A phenylalanine lies amid the strands of this site on rat apical endosomal glycoprotein (Mamdc4), with leucines, a proline-bearing loop and polar side chains around it. The binder is a nanobody, and each trial compares a variant with the baseline, the best design so far. All structures here are predicted, and every statement about binding rests on computed scoring of their interfaces, not on measurement.

Target sequence: SHHMATDFETGLGPWTQLEGWTRNFSAGSMVSPAWPHRDHSRNSAYGFFLVSVAKPGTTAVLYSPEFQGSVSYNCSFTFYYYLHGSEANQFQLFVQAQGLNTTQPPVLLRSRHGELGTAWVRDRVNIQSAHPFRILLAGETGPGGFVGLDDLIMSNHCIL

Starting nanobody: DVQLVESGGGLVQAGGSLRLSCAASGFTFSDNWMYWGRQAPGKGREWVSWISNRGTYTAYASSVKGRFTISRDNAKNTLYLQMNNLKPEDTALYYCAKYAHGNWTHEFDYWGQGTQVTVSS

Predicted structure:
Amino acid sequence: SHHMATDFETGLGPWTQLEGWTRNFSAGSMVSPAWPHRDHSRNSAYGFFLVSVAKPGTTAVLYSPEFQGSVSYNCSFTFYYYLHGSEANQFQLFVQAQGLNTTQPPVLLRSRHGELGTAWVRDRVNIQSAHPFRILLAGETGPGGFVGLDDLIMSNHCIL
Amino acid sequence: DVQLVESGGGLVQAGGSLRLSCAASGFTFSDNWMYWGRQAPGKGREWVSWISNRGTYTAYASSVKGRFTISRDNAKNTLYLQMNNLKPEDTALYYCAKYAHGNWTHEFDYWGQGTQVTVSS
């Protein structure tokens, strides 16, 4: 079973946008050919996804709610991303420990860049943290490109 | 080989300012998020500030927010930390760092040798 799943069809769900990620859908935009023709969750031109906003060189940042730490079980985070149309696209996934003012920077778990084709790509990370933590998702769209997210799924070991 | 060389430290009175530089080589600087950290005598490493690969997103530890500014010049492969309104508790060895991807403990991140900042009361 899923503990938390966000398909963006009605909003950001529990995710908080710091800057630069925007809900959108393929059919509602007169956008560059780099955009997907269909979202992932609905497989539809009218299904919603998040896109890293517009201006080249602008970093979009999205973060999760705070999850409890555990040393016994891995919190599994599954996500779908789409990078197309520019070799300068960037995507990073960080995890930052929370609580008593962490003394460590966010941990970089995934880094992807450039052109990855025209299909949504599934990936999964396993998070084991003794301290409460948040997931941070960063995207930067290159000129004429697209960086997107859909279907962010936390396993039942990811405890709020 | 990845090299990170910090400079600009020194002795300064409380309330003063310093600007640190970090010269980077051996990797594609503009493809990498970078951070500054510091280590006071007898204490563990503490992160200070964090900057995206093109400099458009920055974040700061609460202890320095509003006083320190991180920046980068990708044409010069240089990372900067402007430190204003310095306090004695800012006394530390300051270092810049490059991520080693997939590292839970930062143990394998690349670190410079650091530059000493000493703030007298």

Residues are numbered sequentially along each chain, not by an antibody scheme. At the start, the binder's Trp33, Trp50 and Tyr99, one from each complementarity-determining region (CDR), meet that phenylalanine, target Phe94.

## Trial 1: Positions 54 and 57

The pair p.Arg54Lys/p.Tyr57Arg is predicted to bind far worse than the starting design, which remains the baseline. In the binder's CDR2, Arg54 forms a salt bridge with target Glu140, and Tyr57 rests against target Thr59 and Val61. The variant has no reliable pose. Shortening the cation and exchanging a ring for a charge could each hurt, but their effects cannot be separated.

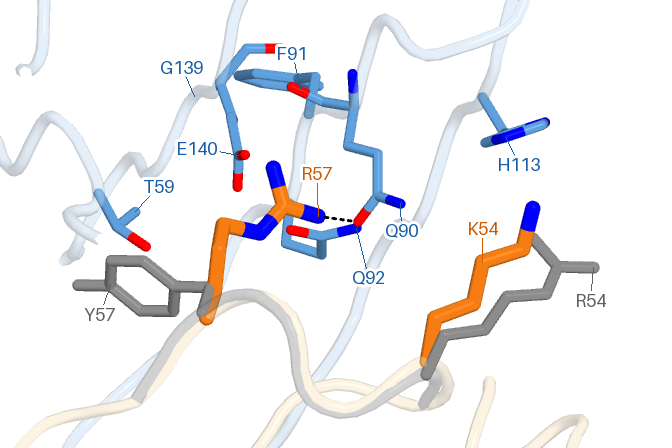
The p.Arg54Lys/p.Tyr57Arg sites, with the old binder laid onto the new pose, show old side chains in gray, new ones in orange and target residues, including Thr59, Gln90 and Glu140, in blue. Dashes in these pictures mark polar contacts in a single prediction; the text counts only contacts that most of the models share.

## Trial 2: Position 52

With p.Ser52Val, predicted affinity is far lower, and serine stays. The binder's Ser52 hydrogen-bonds to target Thr59. Valine has no hydroxyl and adds a branch, so it probably both loses the bond and crowds the threonine, although the variant's placement is too uncertain to show this.

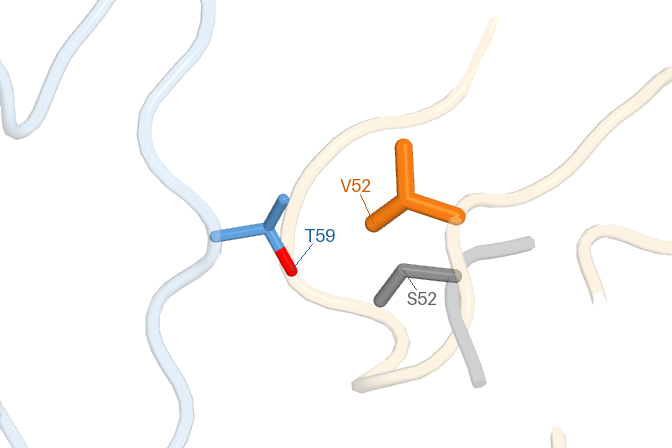
The p.Ser52Val replacement is shown beside target Thr59.

## Trial 3: Position 35

The p.Tyr35Ile variant scores far below the baseline and is set aside. Tyr35, in the binder's CDR1, lies against target Pro105, whereas the isoleucine variant cannot be placed with confidence. Aromatic faces pair well with proline rings, and a shorter, branched side chain may be unable to supply that surface.

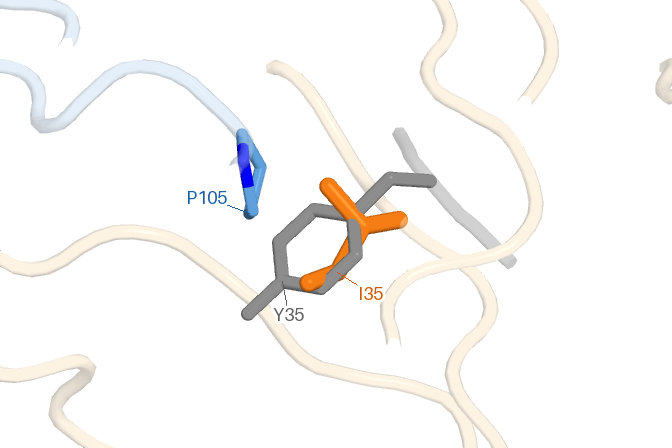
The p.Tyr35Ile replacement appears with target Pro105.

## Trial 4: Position 50

Predicted binding is greatly reduced by p.Trp50Met, so the baseline stands. The binder's Trp50 covers a nonpolar patch made of target Phe94, Pro106 and Leu136. Methionine is also nonpolar, yet gives no dependable pose, suggesting that a flexible chain cannot stand in for a flat, rigid ring here.

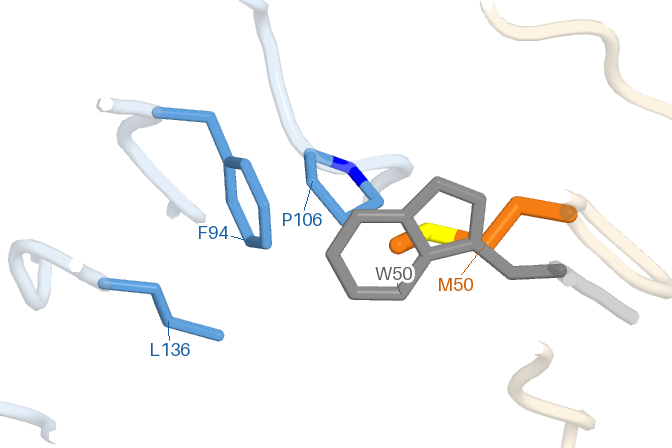
The p.Trp50Met replacement is drawn with target Phe94, Pro106 and Leu136.

## Trial 5: Positions 50 and 103

The combination p.Trp50Phe/p.Asn103Ser is predicted to bind better and becomes the baseline. Binder Phe50 keeps the contacts with target Phe94 and Pro106 while giving up Leu136, and the binder's framework Trp47 now reaches Pro106 too. In CDR3, Ser103 only brushes the target, as the asparagine does before it. Set beside the methionine result, this suggests that a ring matters more than bulk at position 50, though neither replacement alone can be credited with the gain.

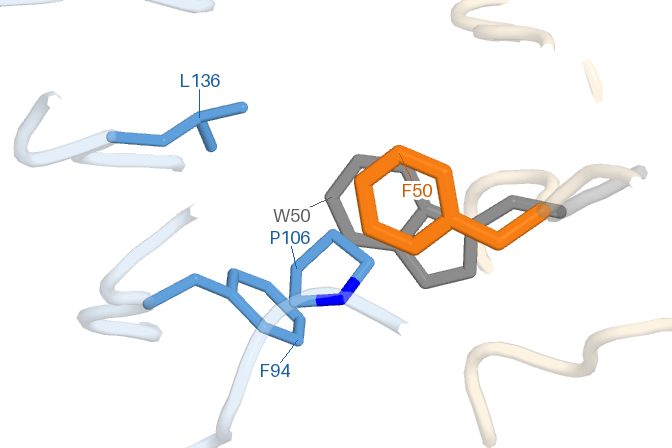
Target Phe94, Pro106 and Leu136 accompany p.Trp50Phe.

## Trial 6: Positions 99 and 101

Predicted affinity is lower with p.Tyr99Val/p.His101Met, and neither replacement is kept. The binder's Tyr99 touches target Phe94 and Leu108 and hydrogen-bonds to the Pro106 backbone, whereas valine merely grazes Pro106 and Leu108. Binder His101 has no consistent contact in this baseline, while Met101 meets target Leu108 and Ser111. Losing the tyrosine plausibly outweighs that addition, but the trial does not isolate it.

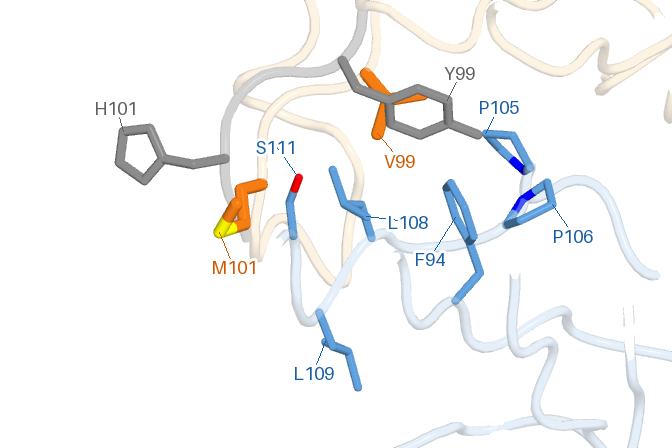
The p.Tyr99Val/p.His101Met pair is shown with target residues including Phe94, Pro106, Leu108 and Ser111.

## Trial 7: Positions 100 and 101

The p.Ala100Thr/p.His101Glu variant scores slightly above the baseline, and both replacements are carried forward. Binder position 100 only skims target Leu108 with either side chain. Glu101, unlike the histidine, settles against target Leu109 and Arg110 and forms a salt bridge with Arg112. An acid suits this basic stretch and may explain the small gain, although the threonine could contribute.

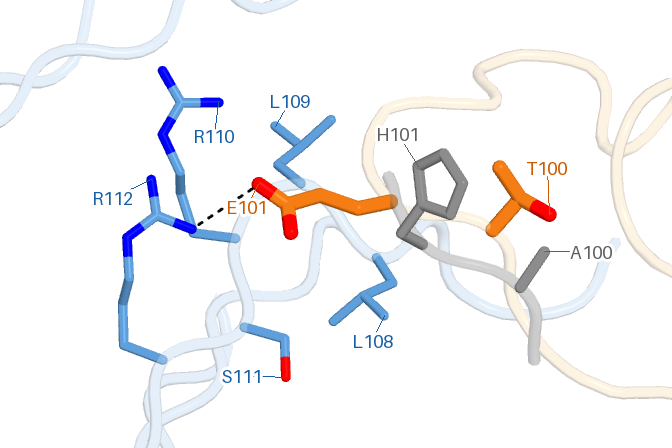
The p.Ala100Thr/p.His101Glu pair appears alongside target Leu108 through Arg112.

## Trial 8: Position 102

With p.Gly102Val, the nanobody is predicted to bind worse, so glycine remains. The binder's Gly102 makes a backbone-to-backbone hydrogen bond with target Leu108, while Val102 holds no lasting contact. Glycine allows close approach and backbone angles that valine resists, either of which could be needed for CDR3 to pair with this strand.

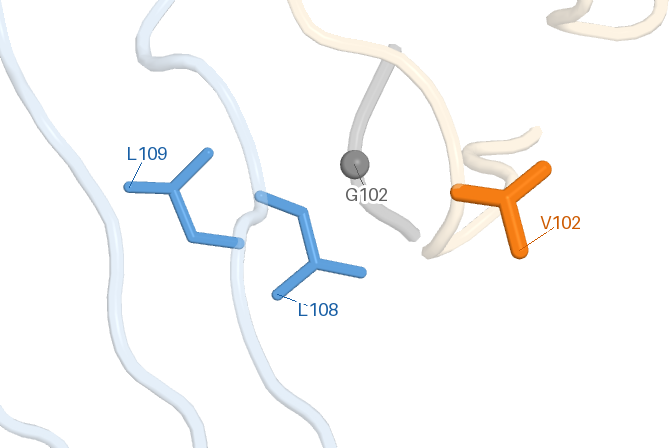
The p.Gly102Val replacement is drawn with target Leu108 and Leu109.

## Trial 9: Lysine at position 53

Predicted binding is essentially unchanged by p.Asn53Lys, and the baseline is retained. In the binder's CDR2, asparagine and lysine both touch and hydrogen-bond to target Gln90. The added positive charge forms no salt bridge with nearby target Glu140, which may be why it brings no benefit.

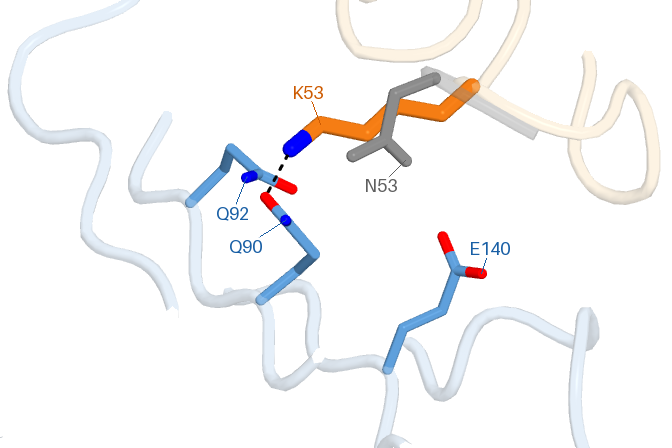
Target Gln90, Gln92 and Glu140 are shown around p.Asn53Lys.

## Trial 10: Arginine at position 53

Predicted affinity is higher with p.Asn53Arg, which enters the baseline. Binder Arg53 still leans on target Gln90, but trades the hydrogen bond there for a salt bridge with Glu140. Binder Tyr57 also gains contact with target Leu136, as it does in the lysine variant without benefit. Charge alone therefore seems insufficient, and arginine's longer reach and broad guanidinium group may make the difference.

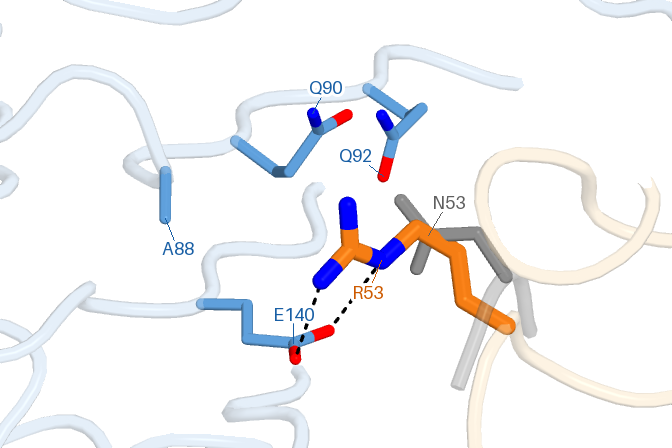
The p.Asn53Arg replacement appears with target Ala88, Gln90, Gln92 and Glu140.

## Trial 11: Alanine at position 54

The p.Arg54Ala variant scores about level with the baseline and is not adopted. Binder Arg54 contacts target Gly57 and forms a salt bridge with Glu140, while alanine scarcely reaches Gly57. A modelled salt bridge can thus be dispensable, perhaps because binder Arg53 now pairs with the same acid.

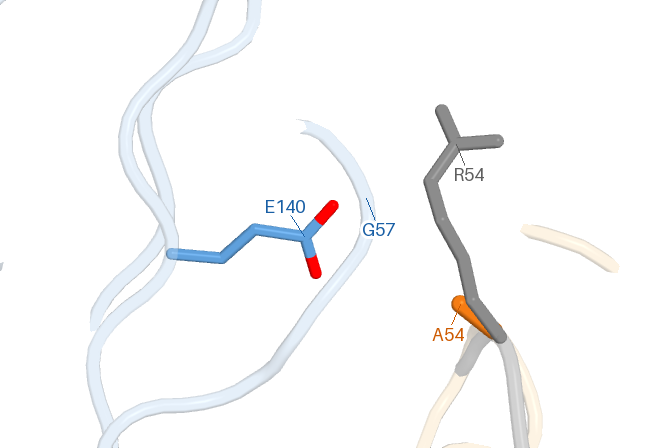
The p.Arg54Ala replacement is shown with target Gly57 and Glu140.

## Trial 12: Asparagine at position 54

With p.Arg54Asn, predicted affinity is about the same, and the baseline holds. In place of the salt bridge, binder Asn54 hydrogen-bonds to target Thr59, Glu140 and the Gly57 backbone. Elsewhere, binder Trp33 loses contact with target Thr59, and binder Glu101 and Trp104 part from target Leu109. The gains and losses may cancel.

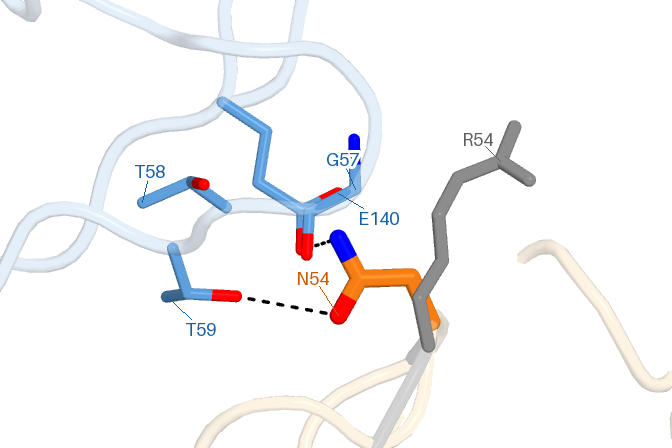
Target Gly57, Thr58, Thr59 and Glu140 accompany p.Arg54Asn.

## Trial 13: Position 33

The p.Trp33His variant is predicted to bind far worse and is dropped. The binder's Trp33 spans target Thr59, Gln92, Phe94 and Ala138 and hydrogen-bonds to Gln92. With histidine, no trustworthy pose emerges. Its smaller, more polar ring can form hydrogen bonds but probably cannot cover so wide a surface.

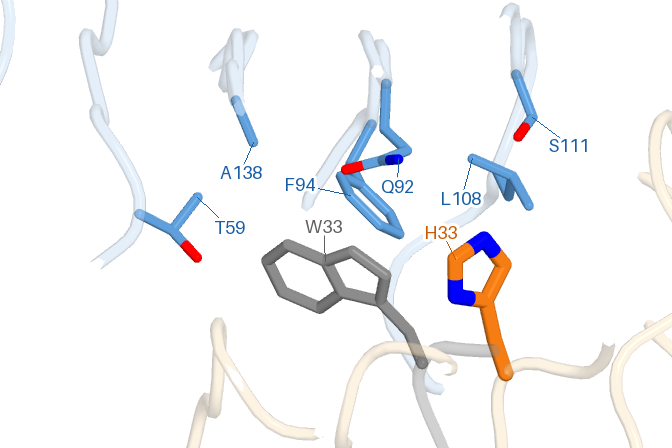
The p.Trp33His replacement is drawn with target residues including Thr59, Gln92, Phe94 and Ala138.

## Trial 14: Serine at position 54

Predicted binding is slightly improved by p.Arg54Ser, which joins the baseline. Binder Ser54 gives up the salt bridge and hydrogen-bonds to target Thr59 and the Gly57 backbone, while binder Arg53 fits more closely against target Glu140. Asparagine makes similar bonds without a gain, so serine's small advantage may lie in making them without disturbing contacts elsewhere.

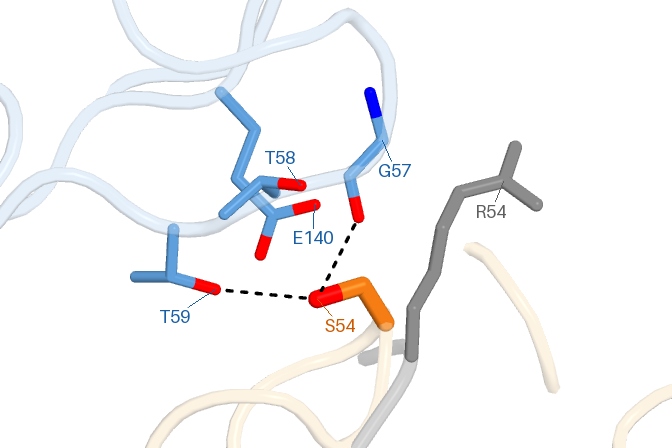
The p.Arg54Ser replacement appears with target Gly57, Thr58, Thr59 and Glu140.

## Trial 15: Position 106

The p.His106Tyr replacement leaves predicted binding about unchanged, and histidine is retained. His106, in the binder's CDR3, touches target Pro105 and Val107 and hydrogen-bonds to the Pro105 backbone. Tyrosine keeps only the packing against Pro105. Meanwhile, binder Arg53 exchanges its salt bridge to target Glu140 for a hydrogen bond to Ser111. These shifts do not readily explain the level result, and they caution against giving that bridge too much weight.

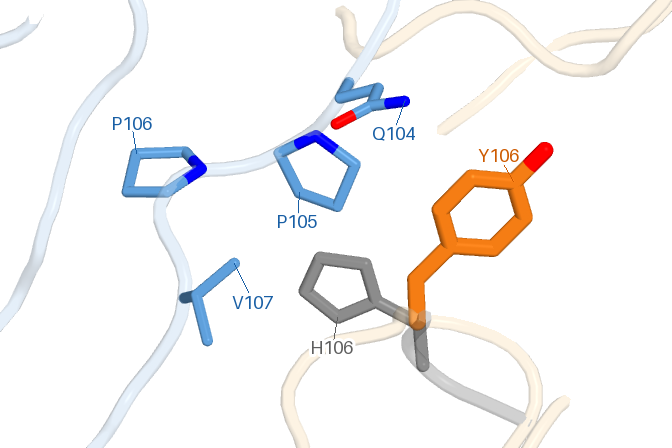
The p.His106Tyr replacement is shown beside target Gln104 through Val107.

## Trial 16: Positions 57 and 99

The pair p.Tyr57Gln/p.Tyr99Val scores far below the baseline and is not kept. Binder Gln57 stays against target Thr59 and Val61 and bonds to the Thr59 backbone, but lacks the tyrosine's contacts with Leu18 and Leu136. Binder Val99 retains only target Leu108, losing Phe94 and Pro106. Both replacements take a ring away from nonpolar surface, a likely cause of the drop, although neither is tested alone.

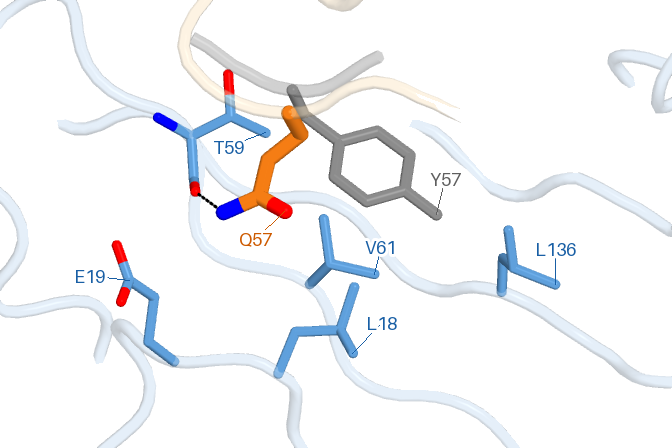
The p.Tyr57Gln replacement is drawn with target Leu18, Glu19, Thr59, Val61 and Leu136.

## The resulting design

The best design overall is the baseline set in trial 14. It carries p.Trp50Phe/p.Asn53Arg/p.Arg54Ser/p.Ala100Thr/p.His101Glu/p.Asn103Ser and is predicted to bind far better than the start, with a confidently modelled interface.

Final nanobody: DVQLVESGGGLVQAGGSLRLSCAASGFTFSDNWMYWGRQAPGKGREWVSFISRSGTYTAYASSVKGRFTISRDNAKNTLYLQMNNLKPEDTALYYCAKYTEGSWTHEFDYWGQGTQVTVSS

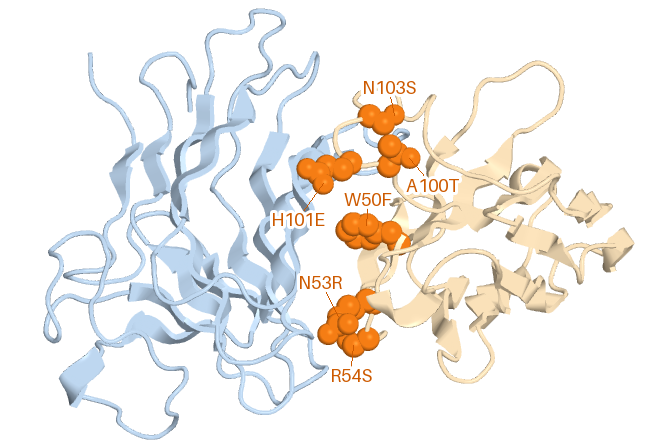
The whole final complex shows the target in pale blue and the binder in pale orange, with side chains that differ from the start as orange spheres.

The predictions favor a binder that lays aromatic rings over target Phe94, Pro105 and Pro106: tryptophan at position 33, tyrosine at 35, and phenylalanine or tryptophan at 50. Tyrosines at binder positions 57 and 99 also appear valuable, though that evidence comes from paired replacements. Where the chains approach closely, small residues are preferred, with binder Ser52 bonding to target Thr59 and binder Gly102 pairing with the backbone of target Leu108.

Around this core, the predictions favor arginine at binder position 53, near target Gln90 and Glu140, and slightly favor serine at 54. Glutamate at 101, facing target Arg112, comes with a slight predicted gain when accompanied by threonine at 100. Binder position 54 tolerates several side chains, and 106 accepts histidine or tyrosine. The changes to avoid are exchanging the central rings for aliphatic or smaller polar side chains, and putting a branched residue such as valine at position 52 or 102.